# Design review: a minibinder against a DUF4219 domain-containing protein

The target was a DUF4219 domain-containing protein from Mesangiospermae.

Target sequence: MASNGIIPFQVSMLNNINYENWSIKMKALLEVQDIWEMVEKGYNESQDESNLSQAEKDSLRDSRKRDKKALYLIFQGLDDEAFEKISNVKSAKVARKKLQTSYNGAEQVKKVHLQILRGEFEALHMK

Starting binder: SLEEIEKLLEEASKLTDDGDFDKIMEIIAKAIKLIRKSKGKGELSPEEVAELESKIDDIINEALQ

The predicted pose of the binder on its target:
């Protein structure tokens, strides 16, 4: 058996509550696949390959494949709502940024709301 | 529907040799969306979902070598 043959079989589906934990587990999965760089930094896309050396063409093709592998793995970890937000995205880097904005923002709204409720509760219980 | 999903997967499979990974992923995303919608409506059995997801994996593996 391969020494590292157990791939994380399942990442919990992303939802509004579990983004931080989901993000950590998804990053670990993408690092095991050696494609996290595509998600974090992206790659230099070129629409016109006519001026590229063969080595540059091979590198670009590899980058495109790795980016789409990362994007596919991200898709597999999304619930329906999250998937709808990013199903049209063309790169893993953009997908990650959209998820961060959507789900960090929701967590921040929840944190502010909880702070307001806590303040109201404390006001009711002031000596 | 199952027919729409199978047509999308056939289209994506025909493109695996072209190297147009953006187009393949666009089609795959549409197929995933339809699978999720049909599953939520109870229009696909677990066995049908598993078979469709396996076909998607095969297409992705073939295209991305």
């Amino acid at each position: 058996m391969a020494s590292n043959g157990i791939i994380p079989f399942q990442v919990s589906m992303l939802n509004n509550i579990n983004y931080e934990n989901w993000s950590i587990k998804m990053k670990a999965l993408l690092e095991v696949q050696d494609i996290w760089e595509m998600v974090e930094k992206g790659y230099n896309e070129s629409q016109d390959e006519s001026n590229l050396s063969q080595a540059e063409k091979d590198s670009l093709r590899d980058s495109r494949k790795r980016d789409k592998k990362a994007l596919y793995l991200i898709f597999q970890g999304l619930d329906d709502e999250a998937f709808e937000k990013i199903s049209n995205v063309k790169s893993a880097k953009v997908a990650r940024k959209k998820l961060q904005t959507s789900y960090n923002g929701a967590e921040q709204v929840k944190k502010v709301h909880l702070q307001i409720l806590r303040g109201e509760f404390e006001a009711l219980h002031m000596k | 529907s199952l027919e729409e999903i199978e047509k999308l997967l056939e289209e994506a499979s025909k493109l695996t040799d072209d190297g147009d990974f953006d187009k393949i992923m666009e089609i795959i995303a549409k197929a995933i969306k339809l699978i999720r919608k049909s599953k939520g409506k109870g229009e696909l059995s677990p066995e049908e979902v598993a078979e469709l997801e396996s076909k998607i994996d095969d297409i992705i593996n073939e295209a991305l070598q």

All structures and effects on binding described here were computed, and none was measured.

## 1. I32M and L64F

With the swaps I32M and L64F, computed binding went up. On binder helix 2, I32 had touched only target F83, whereas the longer M32 also reached Y72 and F75. On helix 3, F64 kept leucine's contacts with target K65 and K68 but lost K69. Fuller coverage of the target's aromatic patch may explain the gain, though neither swap was tested alone. This variant became the incumbent.

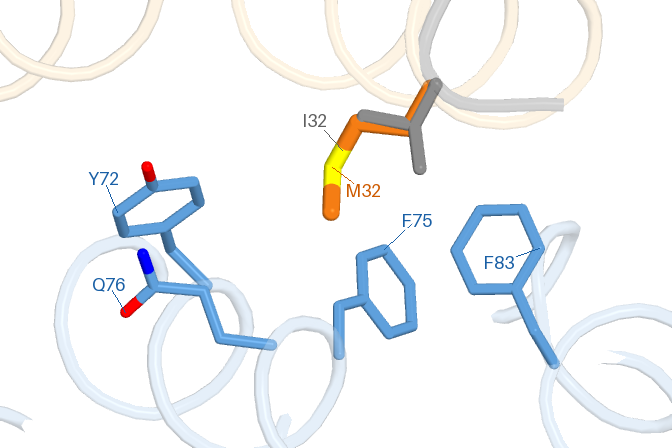
I32M beside target Y72, F75 and F83, with the old side chain gray, the new one orange and target residues blue. In every panel, a dashed line is a polar contact in that particular model; the text follows the consensus of the predictions, so the two can differ.

## 2. F21H and R36K

Predicted affinity fell sharply with F21H and R36K. Binder F21 had rested against target R61, R64 and K65. Binder R36 had formed a salt bridge with target D80 and hydrogen bonds to the backbone of F75, L78 and D79. The variant could not be placed reliably. Lysine probably could not reproduce arginine's network, and histidine offers less nonpolar surface than phenylalanine, so either swap could have been responsible.

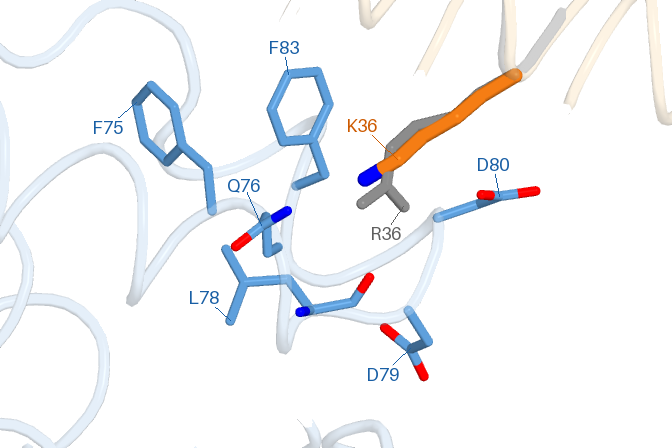
R36K laid onto the incumbent's pose, near target F75, L78, D79 and D80.

## 3. M25E

The M25E variant came out far behind in the prediction. Binder M25 had nestled against target K68, Y72 and F75, and with glutamate no dependable pose emerged. Burying a charge against two aromatic rings likely cost more than the nearby lysine could repay.

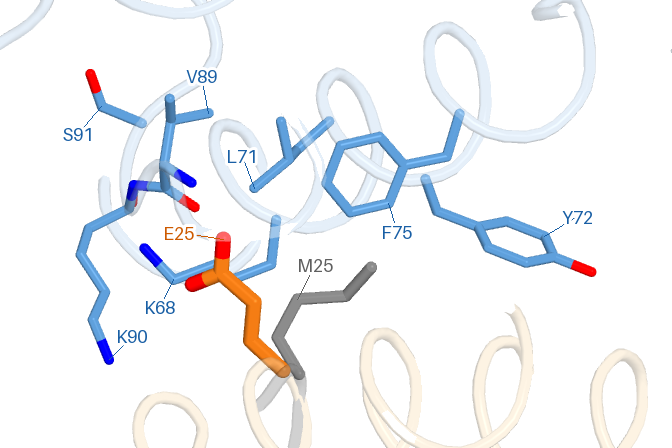
M25E overlaid on the incumbent's pose, among target K68, L71, Y72 and F75.

## 4. I56S and D57F

Together, I56S and D57F on helix 3 were expected to reduce affinity. Binder S56 still touched target Y72, while F57 traded aspartate's hydrogen bond to Y72 for packing against that ring and target F9. Binder I28, A29 and F64 also gained contacts. The lost hydrogen bond or the smaller side chain at 56 may have outweighed these additions.

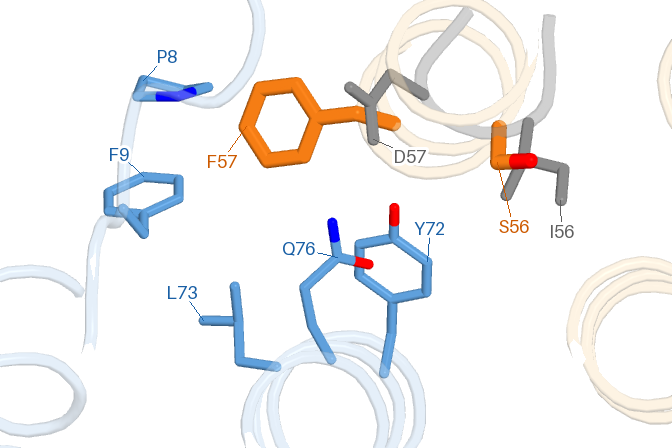
I56S and D57F with target F9, Y72 and Q76.

## 5. I56E and F64Q

Computed binding went down steeply with I56E and F64Q. In the incumbent, I56 lay against target Y72, and F64 against target K65 and K68. The variant's placement was too uncertain to read contacts from. Both swaps made a hydrophobic contact residue polar, which plausibly weakened the hold of helix 3.

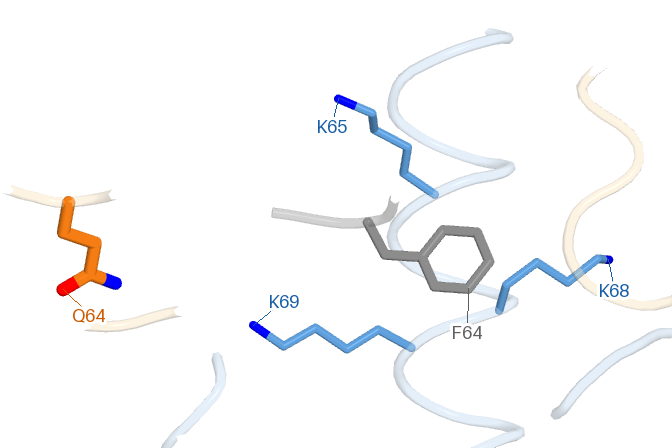
F64Q laid onto the incumbent's pose, beside target K65, K68 and K69.

## 6. M25W and D57I

Pairing M25W with D57I made predicted affinity fall by a wide margin. Binder W25 added target L71 to methionine's contacts, and I57 touched target Y72 without the former hydrogen bond. Binder E53 gained a hydrogen bond to target Q76, but binder F21 lost target R61, D22 lost its salt bridge to target K68, and R36 stopped packing against target D80. The bulky indole may have displaced helix 2, although D57I could also have contributed.

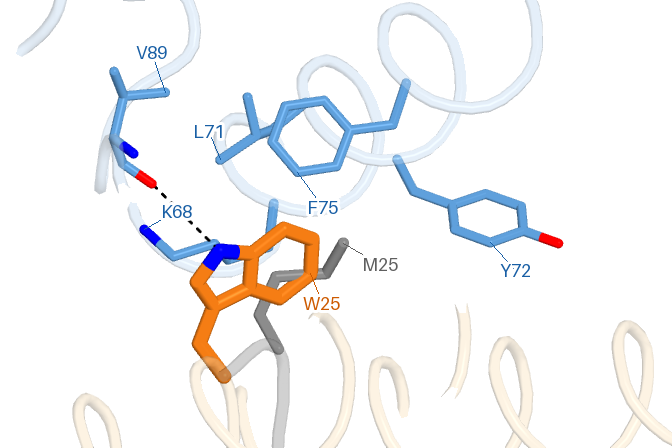
M25W among target K68, L71, Y72 and F75.

## 7. E26K

The single swap E26K was expected to reduce affinity greatly. Binder E26, on helix 2, had only grazed target K90, and the variant gave no trustworthy pose. Repulsion between the two lysines is possible, but so faint a contact does not explain the size of the loss.

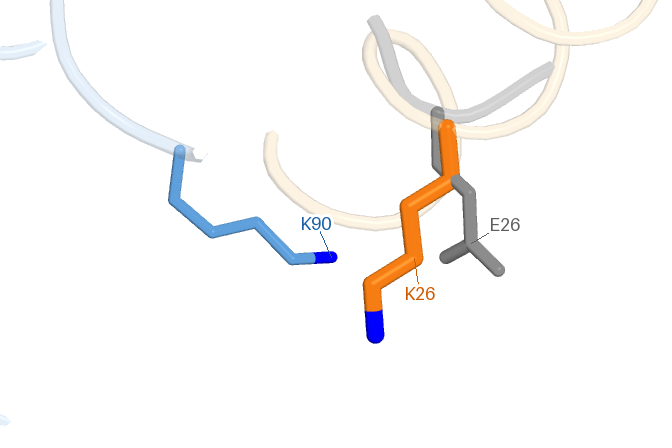
E26K overlaid on the incumbent's pose, near target K90.

## 8. I60A

The I60A variant came out ahead in the prediction. Alanine, on helix 3, still touched target Y72. Binder F21 gained target K68 and binder M25 gained target L71, while binder F64 lost target K65 and binder D22 came close to the like-charged target E45. A smaller side chain may have let the helices settle more snugly around the tyrosine. This variant became the incumbent, carrying I32M, I60A and L64F.

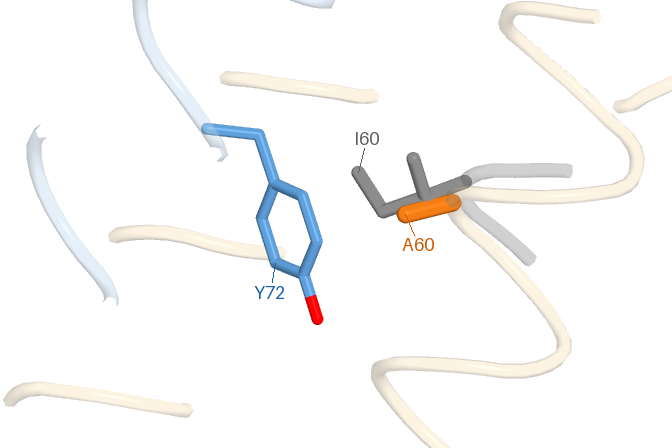
I60A against target Y72.

## 9. D57Q and Q65N

With D57Q and Q65N, computed binding stayed about level. The hydrogen bond from binder position 57 moved from target Y72 to Q76. At the binder's C-terminus, N65 kept a backbone hydrogen bond to target K65 and added contacts with N4, I6 and K69, while binder M32 lost target Y72. The gains may have offset the losses, and neither swap was kept.

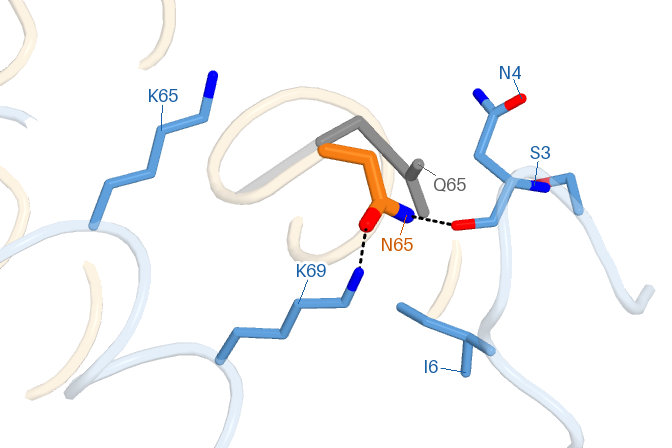
Q65N near target N4, I6, K65 and K69.

## 10. M25F

M25F left predicted affinity essentially unchanged. Phenylalanine met the same target residues as methionine: K68, L71, Y72 and F75. Nearby contacts shifted, with binder F64 exchanging target Y72 for K65. The site apparently accepted either hydrophobic side chain, and the incumbent retained M25.

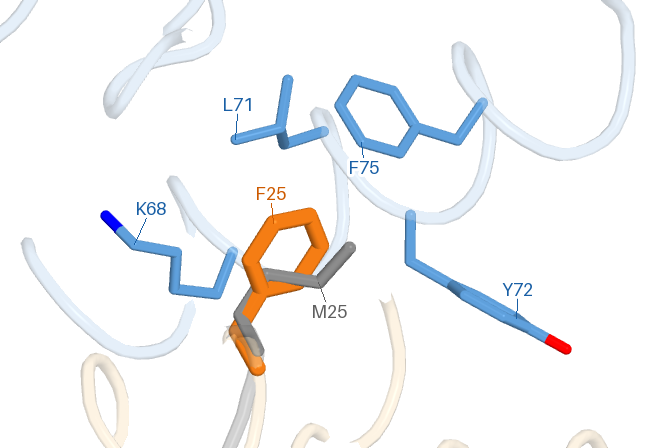
M25F against target K68, L71, Y72 and F75.

## 11. M25F and F64Q

Combining M25F with F64Q sent computed binding far down. Binder F25 preserved methionine's contacts. Binder F64 had covered target K68, K69 and Y72, whereas Q64 met K65 and K69, and binder F21 lost target R61 and R64. Since M25F alone had been neutral, F64Q was the likelier cause.

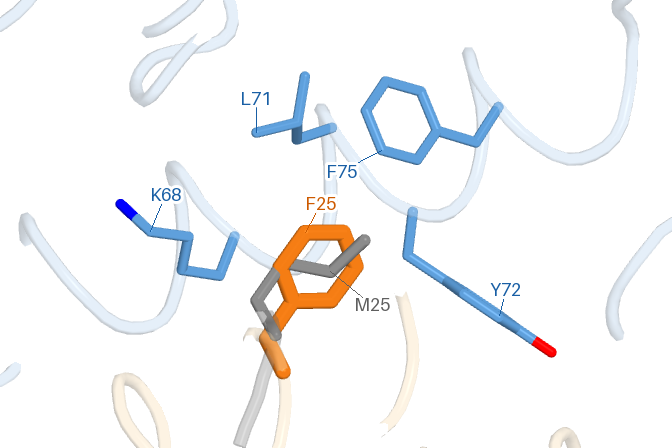
M25F in the double variant, with target K68, L71, Y72 and F75.

## 12. F64Q

On its own, F64Q came out far behind the incumbent in the prediction. Glutamine held only target K69, giving up K68 and Y72, and binder F21 again lost target R61 and R64. This swap was therefore sufficient for a large loss. A hydrophobic residue here probably covered the target's lysine stems and helped keep the neighboring binder helix seated.

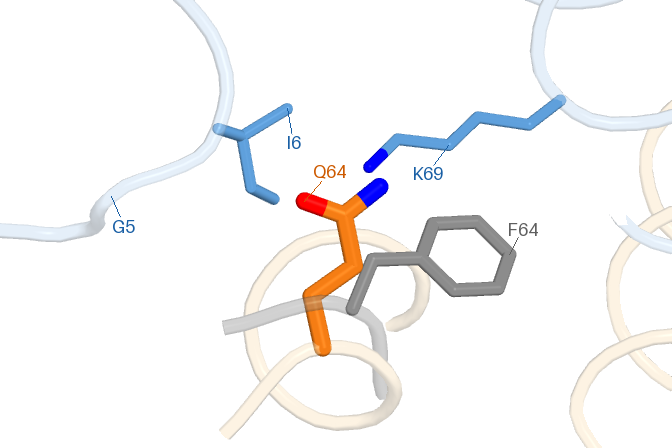
F64Q near target G5, I6 and K69, with the old binder laid onto the new pose.

## 13. F21Y and M25F

Predicted affinity held steady with F21Y and M25F. Binder Y21 kept target R61, R64 and K65 but lost K68, and F25 matched methionine's contacts. Binder E26 gained a salt bridge to target K90. Tyrosine's ring seemed an adequate substitute along the basic side chains, but the incumbent stayed.

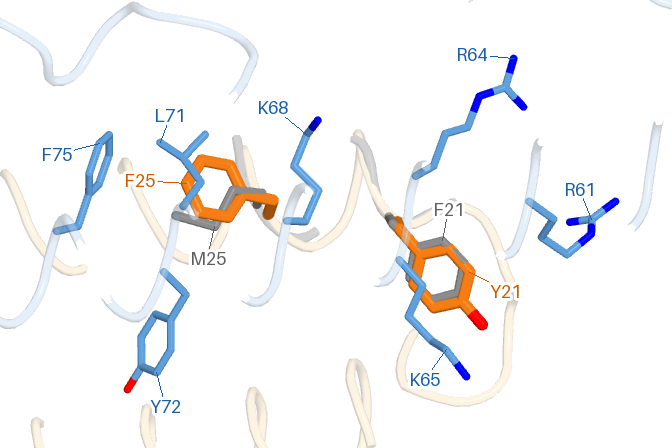
F21Y and M25F with target R61, R64, K65, K68, Y72 and F75.

## 14. D22T

D22T made no appreciable difference to computed binding. Threonine, on helix 2, still touched target K68, but both the salt bridge to it and the like-charge approach to target E45 disappeared. Losing an attraction and a repulsion together may have balanced out.

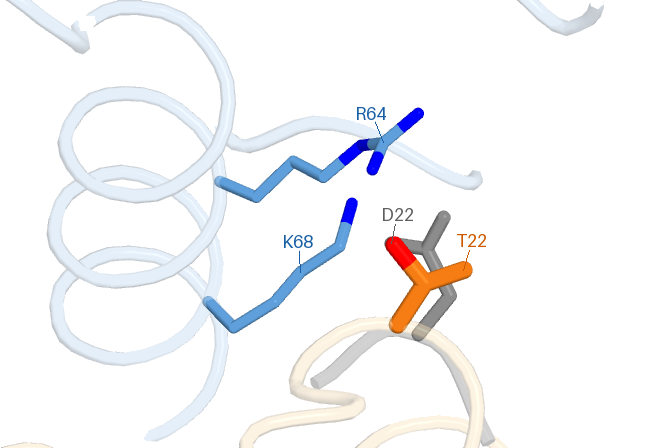
D22T beside target R64 and K68.

## 15. F21Y and G40R

The variant with F21Y and G40R ran about even with the incumbent in the prediction. Binder Y21 touched target R64, K65 and K68 but lost R61. On helix 2, G40 had lacked a stable partner, whereas R40 formed a salt bridge with target D80. That bridge perhaps added little because binder R36 already engaged the same aspartate.

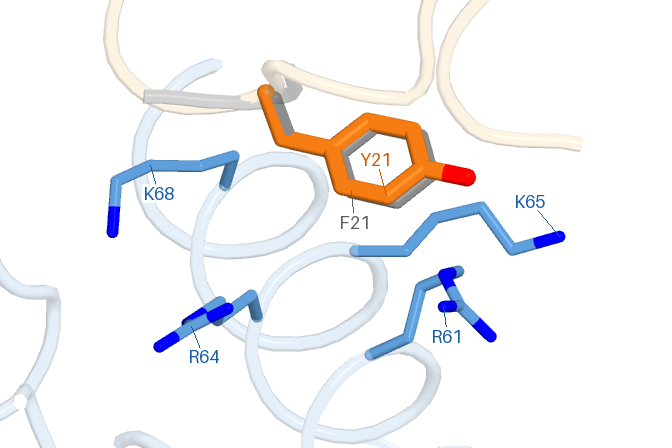
F21Y among target R61, R64, K65 and K68.

## 16. K37R

K37R was expected to leave affinity much as it was. Binder K37 had made no lasting contact, while arginine formed a salt bridge with target E84. Binder K33 gained a hydrogen bond to target S87, but binder M25 and F64 lost target L71 and Y72, respectively. Surface salt bridges compete with water, which may have limited the benefit.

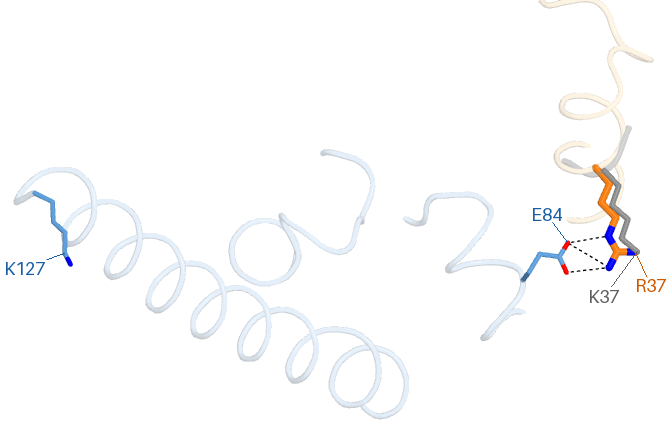
K37R with target E84 and K127.

## 17. M25F and K37R

Computed binding again stayed level when M25F and K37R were combined. Binder F25 retained methionine's partners and R37 bridged to target E84, while binder F21 and D22 lost packing against target K68. Two individually neutral swaps showed no sign of reinforcing each other, and neither was carried forward.

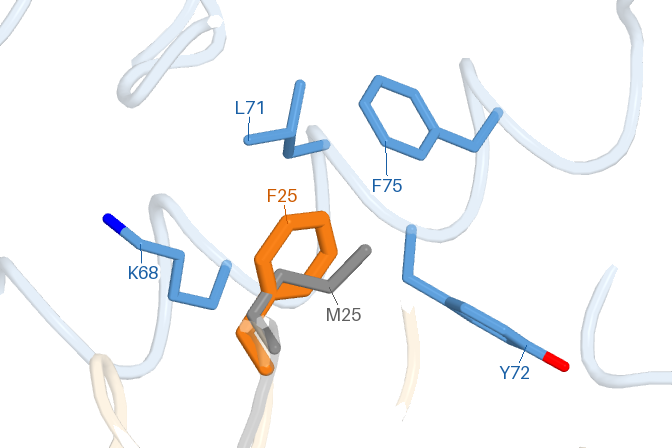
M25F in this variant, beside target K68, L71, Y72 and F75.

## Final design and what the target wants

The best design was variant 8, which carried I32M, I60A and L64F. It came out ahead of the start in the prediction, with a confidently modelled interface.

Final binder: SLEEIEKLLEEASKLTDDGDFDKIMEIIAKAMKLIRKSKGKGELSPEEVAELESKIDDIANEAFQ

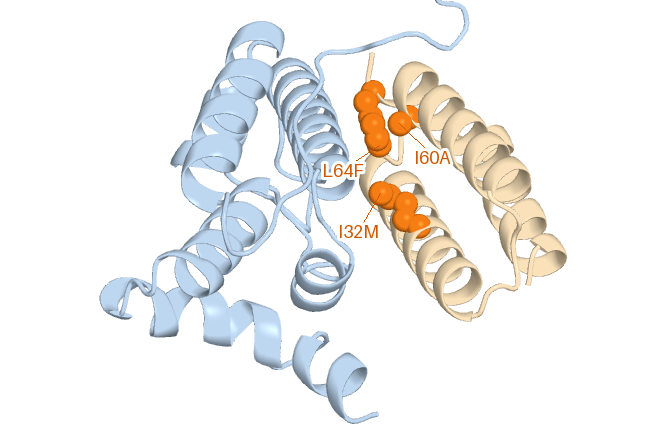
The final complex, with the target pale blue, the binder pale orange and side chains that differ from the start as orange spheres.

The predictions favored hydrophobic cover for target Y72, F75 and F83, with methionine or phenylalanine at binder position 25 and a small alanine at 60. Binder M32, introduced together with F64, spanned that patch. Along the target's basic stretch from R61 to K69, they favored phenylalanine or tyrosine at binder position 21 and phenylalanine at 64. Binder R36, which held target D80 and the nearby backbone, and binder I56, against target Y72, appeared worth keeping, though neither was changed alone. Binder position 57 tolerated aspartate or glutamine, both of which formed hydrogen bonds.

The clearest swaps to avoid were M25E, E26K and F64Q, each of which sharply lowered predicted affinity by itself. F21H, M25W, R36K, polar residues at 56 and hydrophobic residues at 57 were suspect from paired swaps only. Extra salt bridges from binder positions 37 and 40 brought no predicted gain.